# Side-chain requirements of a minibinder for a Haemonchus CUE domain-containing protein

A surface rich in arginine poses a mixed chemical problem, since each side chain offers a positive charge, hydrogen-bond donors and an aliphatic stem. The site considered here, on a CUE domain-containing protein from Haemonchus, scatters such residues among aromatic rings, and a 63-residue minibinder must accommodate both. All structures and binding outcomes described here are computed predictions, not measurements.

Target sequence: MPSKQQRSKKASLSSSQPPSSSTSKGDSQIANLGVENFQNMSAMELLKSIIELNHDPAIENMLIALSEKIPMEFSDLLESDKRGRSIVISGLDEGQGGLRPSARQRDLEDKVFMVLDVLDVECRPVEMYRMGKPNPKRPRLVKVVLPSRSHWRRVLANARLLREAGLPNVFIRRSMTEDERKREYELRQEARERNKGSSTREWVVYQGQLKRASELPHRRSGNH

Starting binder: MSKYGSETEDDYDNYTEEELEFYAEDFAESLSEESPKYYFMNSLGGNSDNFETFYKYYQKYKR

Computed backbone of the complex, before any changes:
Amino acid sequence: MPSKQQRSKKASLSSSQPPSSSTSKGDSQIANLGVENFQNMSAMELLKSIIELNHDPAIENMLIALSEKIPMEFSDLLESDKRGRSIVISGLDEGQGGLRPSARQRDLEDKVFMVLDVLDVECRPVEMYRMGKPNPKRPRLVKVVLPSRSHWRRVLANARLLREAGLPNVFIRRSMTEDERKREYELRQEARERNKGSSTREWVVYQGQLKRASELPHRRSGNH
Amino acid sequence: MSKYGSETEDDYDNYTEEELEFYAEDFAESLSEESPKYYFMNSLGGNSDNFETFYKYYQKYKR
């Protein structure tokens, strides 16, 4: 991440403040800056400066909490974006034992491209890797990060083609956190509660949200 | 892969038996023509070890 900590000497020229409101030279420069000069400060530099100028302990506690939350929420957004372009593949056989790391990775990539060929999705995945320790009972899950949400949607929409293409034991799903799985469980319980006493399933879980079936762009055939 | 908790658990099937029973009953009530195995593996992200438990409950609730 590039840093914008360099400041022009021109930005510190305004020093017409009364002497009684003066602080250290660095503090006076911050207090005299206009809104346009704050554009050159990082969000954390601004927050730190506000904390230093603040004299209210209650506000200080809020600012400290905010300074911890902003980086965490930014990291969460980046992870959510990447996860929203990720799939998990099960049933892709492991490579032969004794392969060098590069050969193991090439074997995996060849199998992932075979799956993408079946799904009629042309792309180069951003990342492809096996998750966790080898398991003698079954192949490890494969995480695949796709280049876009459009590729991701197409892969998921076409996943049923694997059965007809001679890959009946290969399955694909979206990447989910444990919290997302728990949230989906709660939403499905709520949908079931709302549908009690109804002759039809009016409520469904769609894309992580509780929605009326009549609002969806399509309906499941044969669901009544 | 970036992580903020247990990375190996985020994408693994960690359903409890209570959750598997709920999903099986809910799927049976949906009257979907989708294969129970494809629903379980694709929609729920289950694994073959847990499918037998899911399917046992599915058969219990299917008419």
């Amino acid at each position: 991440m590039p840093s914008k900590q360099q400041r022009s000497k021109k930005a510190s020229l305004s020093s017409s403040q009364p002497p009684s409101s003066s602080t250290s030279k660095g503090d006076s420069q911050i207090a005299n800056l206009g809104v346009e000069n704050f554009q050159n400060m990082s969000a954390m530099e601004l927050l730190k400066s506000i904390i230093e100028l603040n004299h209210d302990p209650a506000i200080e506690n809020m600012l400290i909490a905010l300074s911890e939350k902003i980086p965490m929420e930014f990291s969460d957004l980046l992870e959510s974006d990447k996860r929203g372009r990720s799939i998990v593949i099960s049933g892709l056989d492991e490579g032969q034992g004794g392969l060098r790391p590069s050969a193991r990775q090439r074997d995996l990539e060849d199998k992932v491209f075979m799956v993408l060929d079946v799904l009629d999705v042309e792309c180069r995945p951003v990342e492809m890797y096996r998750m966790g320790k080898p398991n003698p009972k079954r192949p490890r899950l494969v995480k695949v990060v796709l280049p876009s949400r459009s590729h991701w949607r197409r892969v998921l929409a076409n996943a049923r083609l694997l059965r007809e293409a001679g890959l009946p034991n290969v399955f694909i799903r979206r990447s989910m956190t444990e919290d997302e799985r728990k949230r989906e469980y709660e939403l499905r319980q709520e949908a079931r509660e709302r549908n009690k006493g109804s002759s039809t399933r009016e409520w469904v879980v769609y894309q992580g949200q509780l929605k009326r079936a009549s609002e969806l762009p399509h309906r499941r055939s044969g669901n009544h | 892969m970036s992580k903020y908790g247990s990375e190996t658990e985020d994408d693994y099937d960690n359903y409890t038996e209570e959750e598997l029973e709920f999903y099986a009953e809910d799927f049976a009530e949906s009257l979907s023509e989708e294969s129970p195995k494809y629903y379980f593996m694709n929609s729920l992200g289950g694994n073959s070890d847990n499918f037998e438990t899911f399917y046992k409950y599915y058969q219990k609730y299917k008419r």

Initially, the binder's first helix lies against target Y185, R188, Q189 and R192, its second helix covers target F171, and its second strand meets target L141. Each round mutates the reference, meaning the best binder so far, and is judged against it.

## The first helix and outlying loops

In round 1, binding with D10->M + D26->Y is predicted to worsen. Binder D10 only grazes target M176, whereas D26 holds target R201 through a salt bridge and a backbone hydrogen bond. The variant cannot be placed reliably, so the lost charge pair is only a plausible cause. Neither mutation is kept.

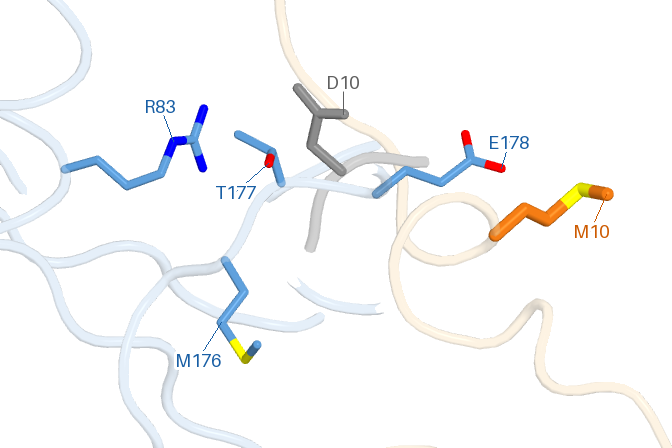
D10->M, overlaid on the earlier pose, with the old side chain gray, the new one orange and target R83, M176, T177 and E178 blue. In every panel, a dashed line is a polar contact in that particular model; the text goes by what most predictions agree on, which may be fewer bonds.

Against the reference, E25->Q is predicted to give a better binder in round 2. This first-helix residue trades its salt bridge with target R192 for a hydrogen bond and close packing. The binder repositions, and its Y38 loses a hydrogen bond to the target P168 backbone. A neutral amide may fit alongside this arginine better, and the variant becomes the reference.

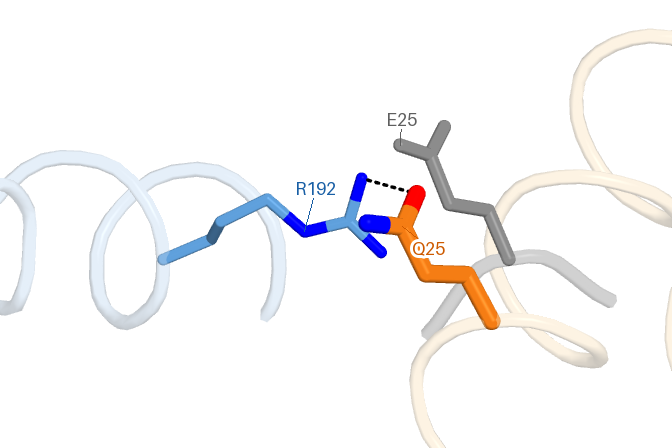
E25->Q beside target R192.

The computed verdict on E9->V + E34->L, in round 3, is greatly reduced binding. Both are binder loop positions: E9 brushes target M131 and R181, while E34 has no lasting partner. These sparse contacts do not explain the loss, and the variant, whose placement is uncertain, is discarded.

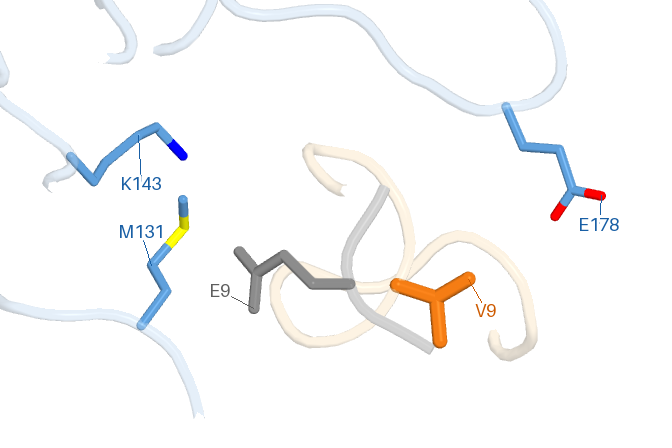
E9->V with target M131, K143 and E178.

## The second strand and the loop facing target R181

Round 4 concerns D13->Y + N50->Q, and predicted binding improves greatly. In the binder's second strand, D13 has no stable contact, but tyrosine rests against target E178 and R181 and hydrogen-bonds to K182. As the binder resettles, its Y12, N47 and S48 gain contacts with target R138. Position 50, in the third helix, remains unengaged, which suggests that tyrosine matters more, although this round cannot separate them. Both mutations are carried forward.

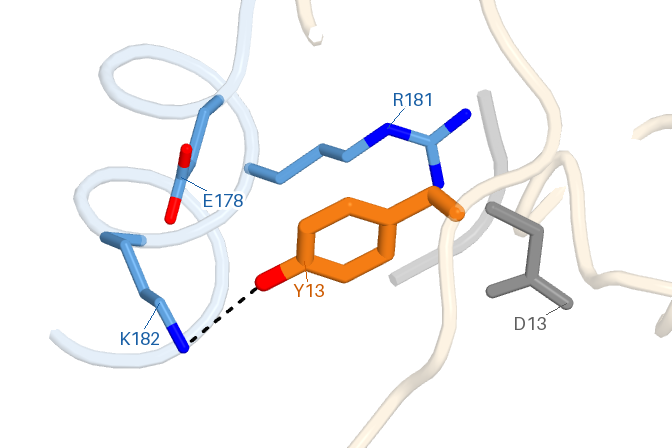
D13->Y with target E178, R181 and K182.

Round 5 introduces Y13->E + E19->Y, and modelled affinity falls sharply. Glutamate at binder position 13 scarcely reaches target R181, giving up the ring's packing and hydrogen bond. Tyrosine at 19, in the first helix, still meets target Y185 but forfeits a salt bridge to K182. Either loss could matter, and the reference stands.

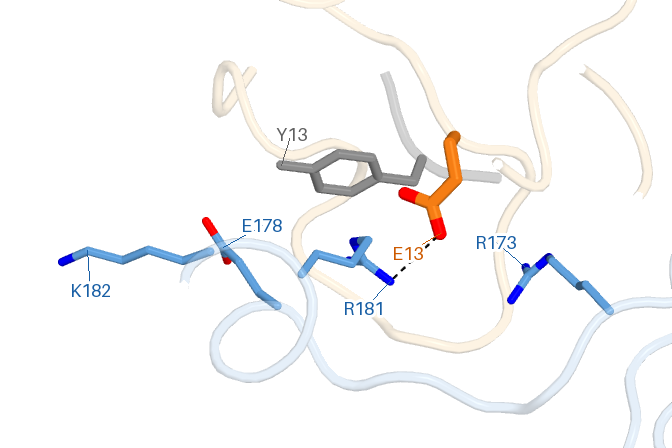
Y13->E with target R173, E178, R181 and K182.

The G45->P variant of round 6 appears to have much lower predicted affinity and is rejected. The binder's loop glycine forms a backbone hydrogen bond to target R181; proline loses it and only skims R173. Binder Y12 and S48 also lose contacts with target R138, suggesting that the loop cannot accommodate a constrained backbone without disturbing its surroundings.

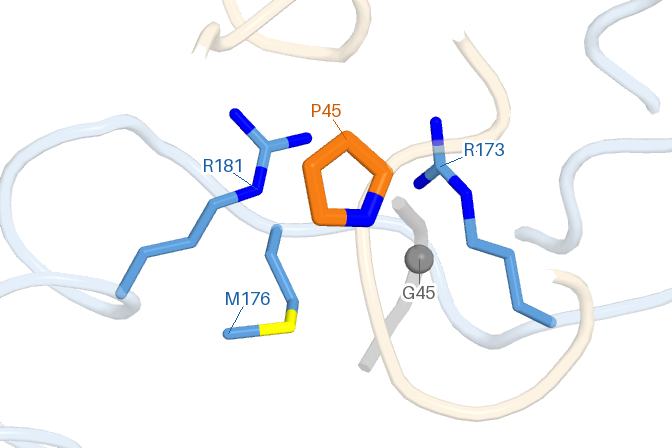
G45->P with target R173, M176 and R181.

Binding with D11->N + D49->E is predicted to hold in round 7. Strand position 11 stays at the margin of target L141 and R173, while the longer acid in the binder's third helix preserves the salt bridge to target R138 and adds packing. These conservative changes offer no clear advantage and are not adopted.

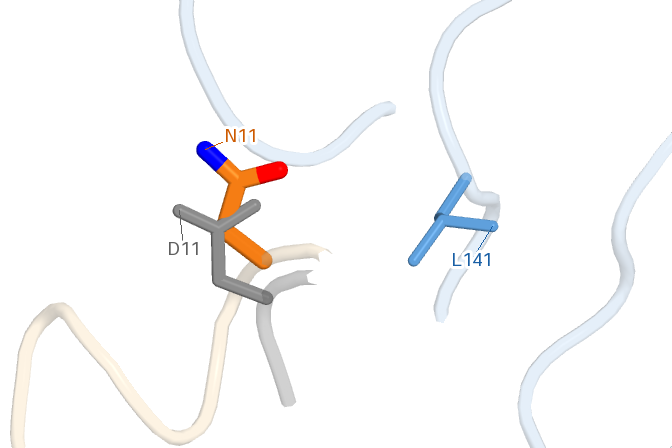
D11->N beside target L141.

Relative to the reference, Y13->I is expected to give a poorer binder in round 8. Isoleucine lies against target R173 and R181 but lacks tyrosine's contact with E178 and hydrogen bond to K182. Binder Y15 and E19 gain contacts with target R181 without compensating. Hydrophobicity alone seems insufficient, and tyrosine stays.

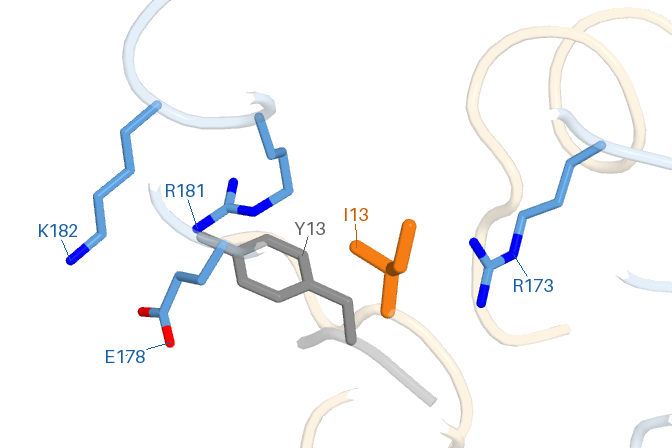
Y13->I with target R173, E178, R181 and K182.

For M1->W + G45->Y, in round 9, the modelled verdict is reduced binding. Binder position 1 is unengaged either way. Tyrosine at 45 keeps the backbone bond to target R181 and adds packing against R173, R174 and M176, yet binder Y12 and N47 lose contacts with target R138, and N42 loses its bond to target I172. Local bulk may cost fit elsewhere, and the pair is dropped.

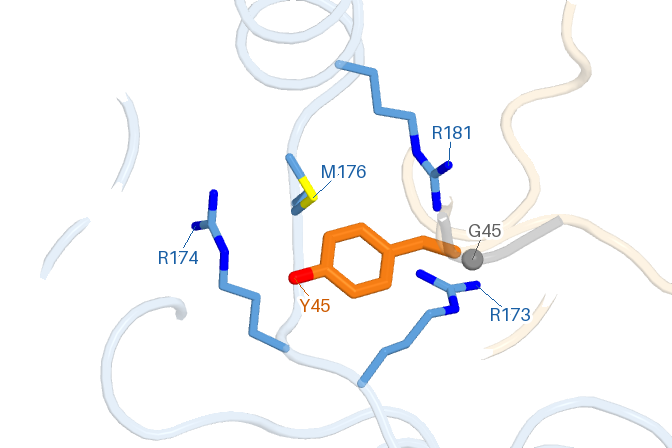
G45->Y with target R173, R174, M176 and R181.

## The helices and their neighbouring loops

Round 10 turns to M41->H, with which predicted binding worsens. Both side chains reach from the binder's second helix to target F171, but the more polar, less flexible histidine may suit that ring less well. Elsewhere, binder K37 gains a hydrogen bond to target N169, and D49 loses its salt bridge to target R138. Methionine is retained.

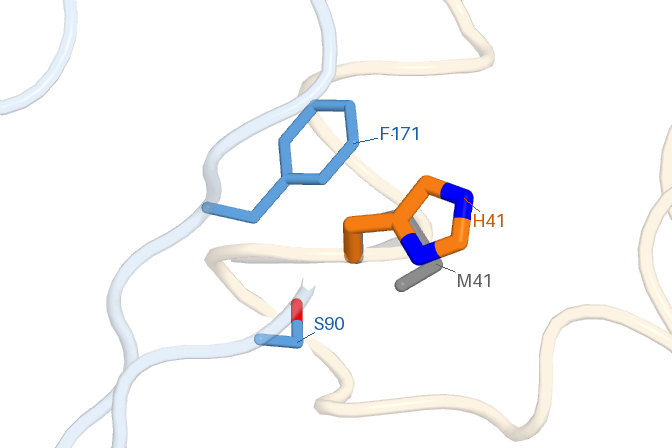
M41->H with target S90 and F171.

Round 11 brings E9->D + D49->A, and computed affinity is about maintained. Binder position 9 remains peripheral, near target E178, while alanine at 49 gives up the salt bridge to target R138. That bridge therefore seems dispensable, at least in this pairing. The reference is unchanged.

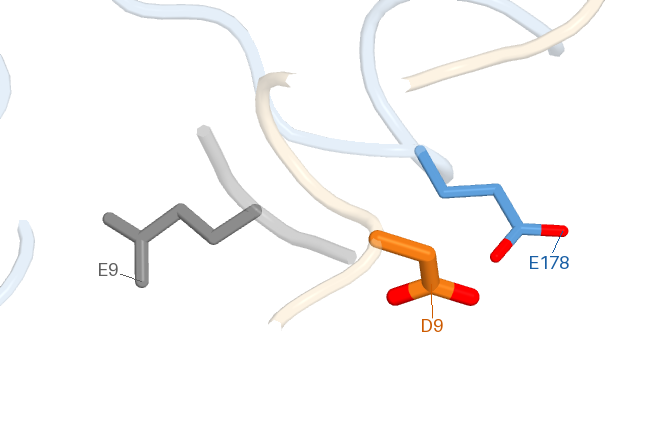
E9->D near target E178, with the old binder overlaid on the new pose.

In round 12, the D26->Q variant has lower predicted affinity and is set aside. In the reference, binder D26 forms a salt bridge with target R192 and a backbone hydrogen bond to R201; glutamine loses both and merely grazes R188. Consistent with round 1, negative charge appears useful here, although the same amide is favoured over an acid at neighbouring position 25.

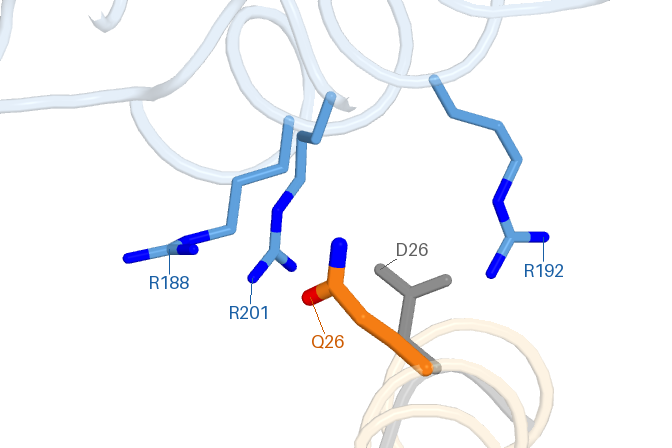
D26->Q with target R188, R192 and R201.

Binding with G45->Q is predicted to worsen greatly in round 13. Glutamine leans on target R173 but loses the backbone bond to R181, while binder K37, N42 and N47 lose contacts with target F171, I172 and R138, respectively. Glycine stays: every replacement tried fares worse, perhaps because a side chain here unseats the binder.

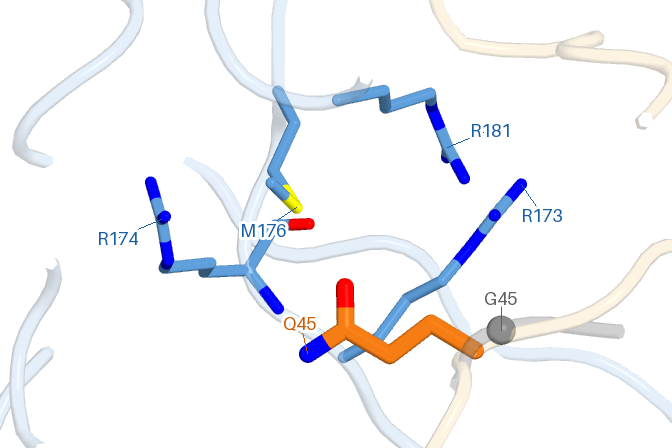
G45->Q with target R173, R174, M176 and R181.

Against the reference, Y15->W is predicted to leave a poorer binder in round 14. The binder's loop tyrosine hydrogen-bonds to target R181, which tryptophan hardly reaches. The larger ring apparently cannot substitute for the phenolic hydroxyl, and tyrosine is kept.

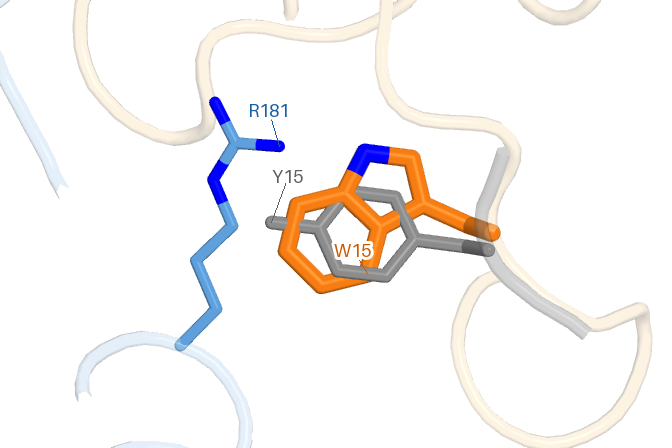
Y15->W beside target R181.

The predicted verdict on F22->L, in round 15, is much weaker binding. From the binder's first helix, phenylalanine spans target Y185, R188, Q189 and R192, with a backbone hydrogen bond to the last. Leucine reaches only Y185 and R188, and binder Q25 also loses its bond to R192. The broad ring probably seats this helix, and it remains.

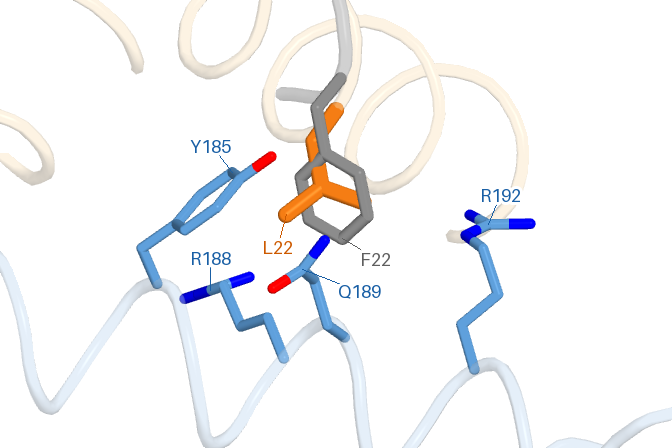
F22->L with target Y185, R188, Q189 and R192.

## Around the target strand bearing F171 and R173

Round 16 concerns D11->G, and predicted binding improves. The binder's aspartate only skirts target L141 and R173, whereas glycine makes a backbone hydrogen bond to R173. In the adjusted pose, binder Y4 meets target K182 and Y185 and hydrogen-bonds to E186. The R173 bond also appears in some poorer variants, so the benefit may lie in the wider repositioning. This variant becomes the reference.

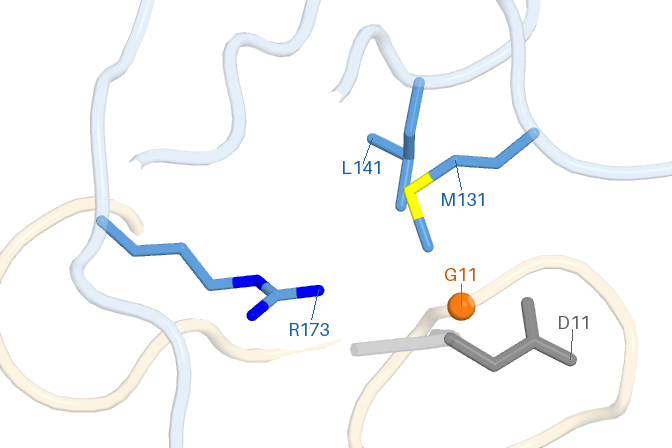
D11->G with target M131, L141 and R173.

Round 17 introduces M41->I, and modelled affinity declines. Isoleucine loses methionine's contact with target F171, and binder Y4 releases target K182, Y185 and E186. New contacts, including a salt bridge from binder E7 to target R83, do not compensate. As with histidine, the result suggests a need for flexible, nonpolar reach, so methionine stays.

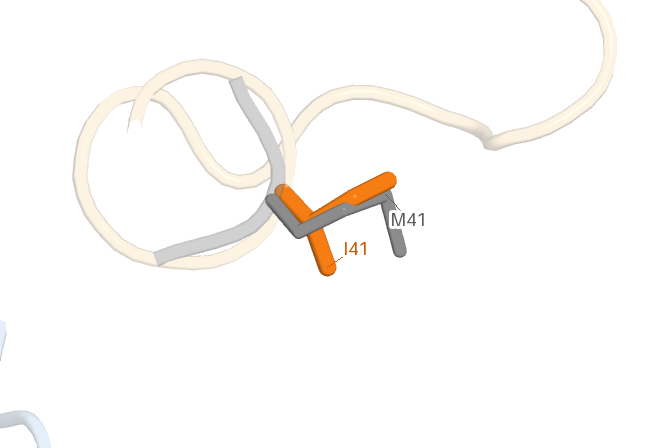
M41->I, with the old binder overlaid on the new pose and no target residue near enough to draw.

In round 18, the Y12->D + E19->D variant appears far lower in predicted affinity and is rejected. Binder Y12 lies against target R138 and L141 and hydrogen-bonds to the arginine; aspartate makes only glancing contact with L141 and R173. Binder position 19 exchanges packing against target Y185 for a hydrogen bond. Losing the ring is the likelier cause, but neither mutation is tested alone.

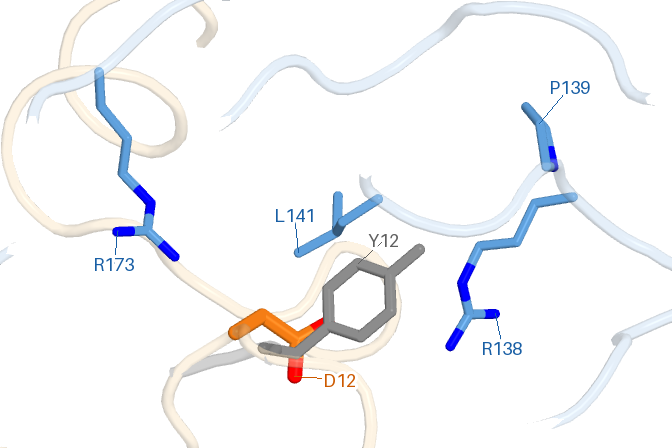
Y12->D with target R138, P139, L141 and R173.

## The interface as a whole

The best design comes from round 16. It carries D11->G + D13->Y + E25->Q + N50->Q, has a confidently modelled interface and is predicted to bind far better than the start.

Final binder: MSKYGSETEDGYYNYTEEELEFYAQDFAESLSEESPKYYFMNSLGGNSDQFETFYKYYQKYKR

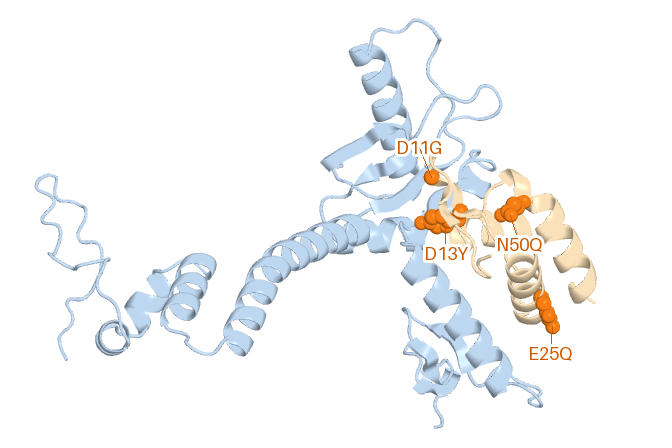
The final complex, with the target pale blue, the binder pale orange and side chains that differ from the start as orange spheres.

The predictions favour aromatic side chains laid against the target's arginines. Binder F22 covers the target helix from Y185 to R192, Y12 engages target R138 and L141, and Y13, in the final pose, meets target R173, M176 and R181. Tyrosine supplies both packing and hydrogen bonding at 12 and 13, and is also preferred to tryptophan at 15. Target F171 is best served by a flexible methionine at binder position 41, accompanied by K37, Y38 and N42.

Negative charge is favoured selectively: the models prefer an acid at binder position 26 but an amide at 25, and seem indifferent to charge at 49. They favour glycine at 11 and 45. The changes to avoid, on these predictions, are replacing the interface rings with acidic or aliphatic residues, neutralising position 26, placing a polar ring or branched side chain at 41, and adding a side chain at 45, even one that makes new contacts of its own.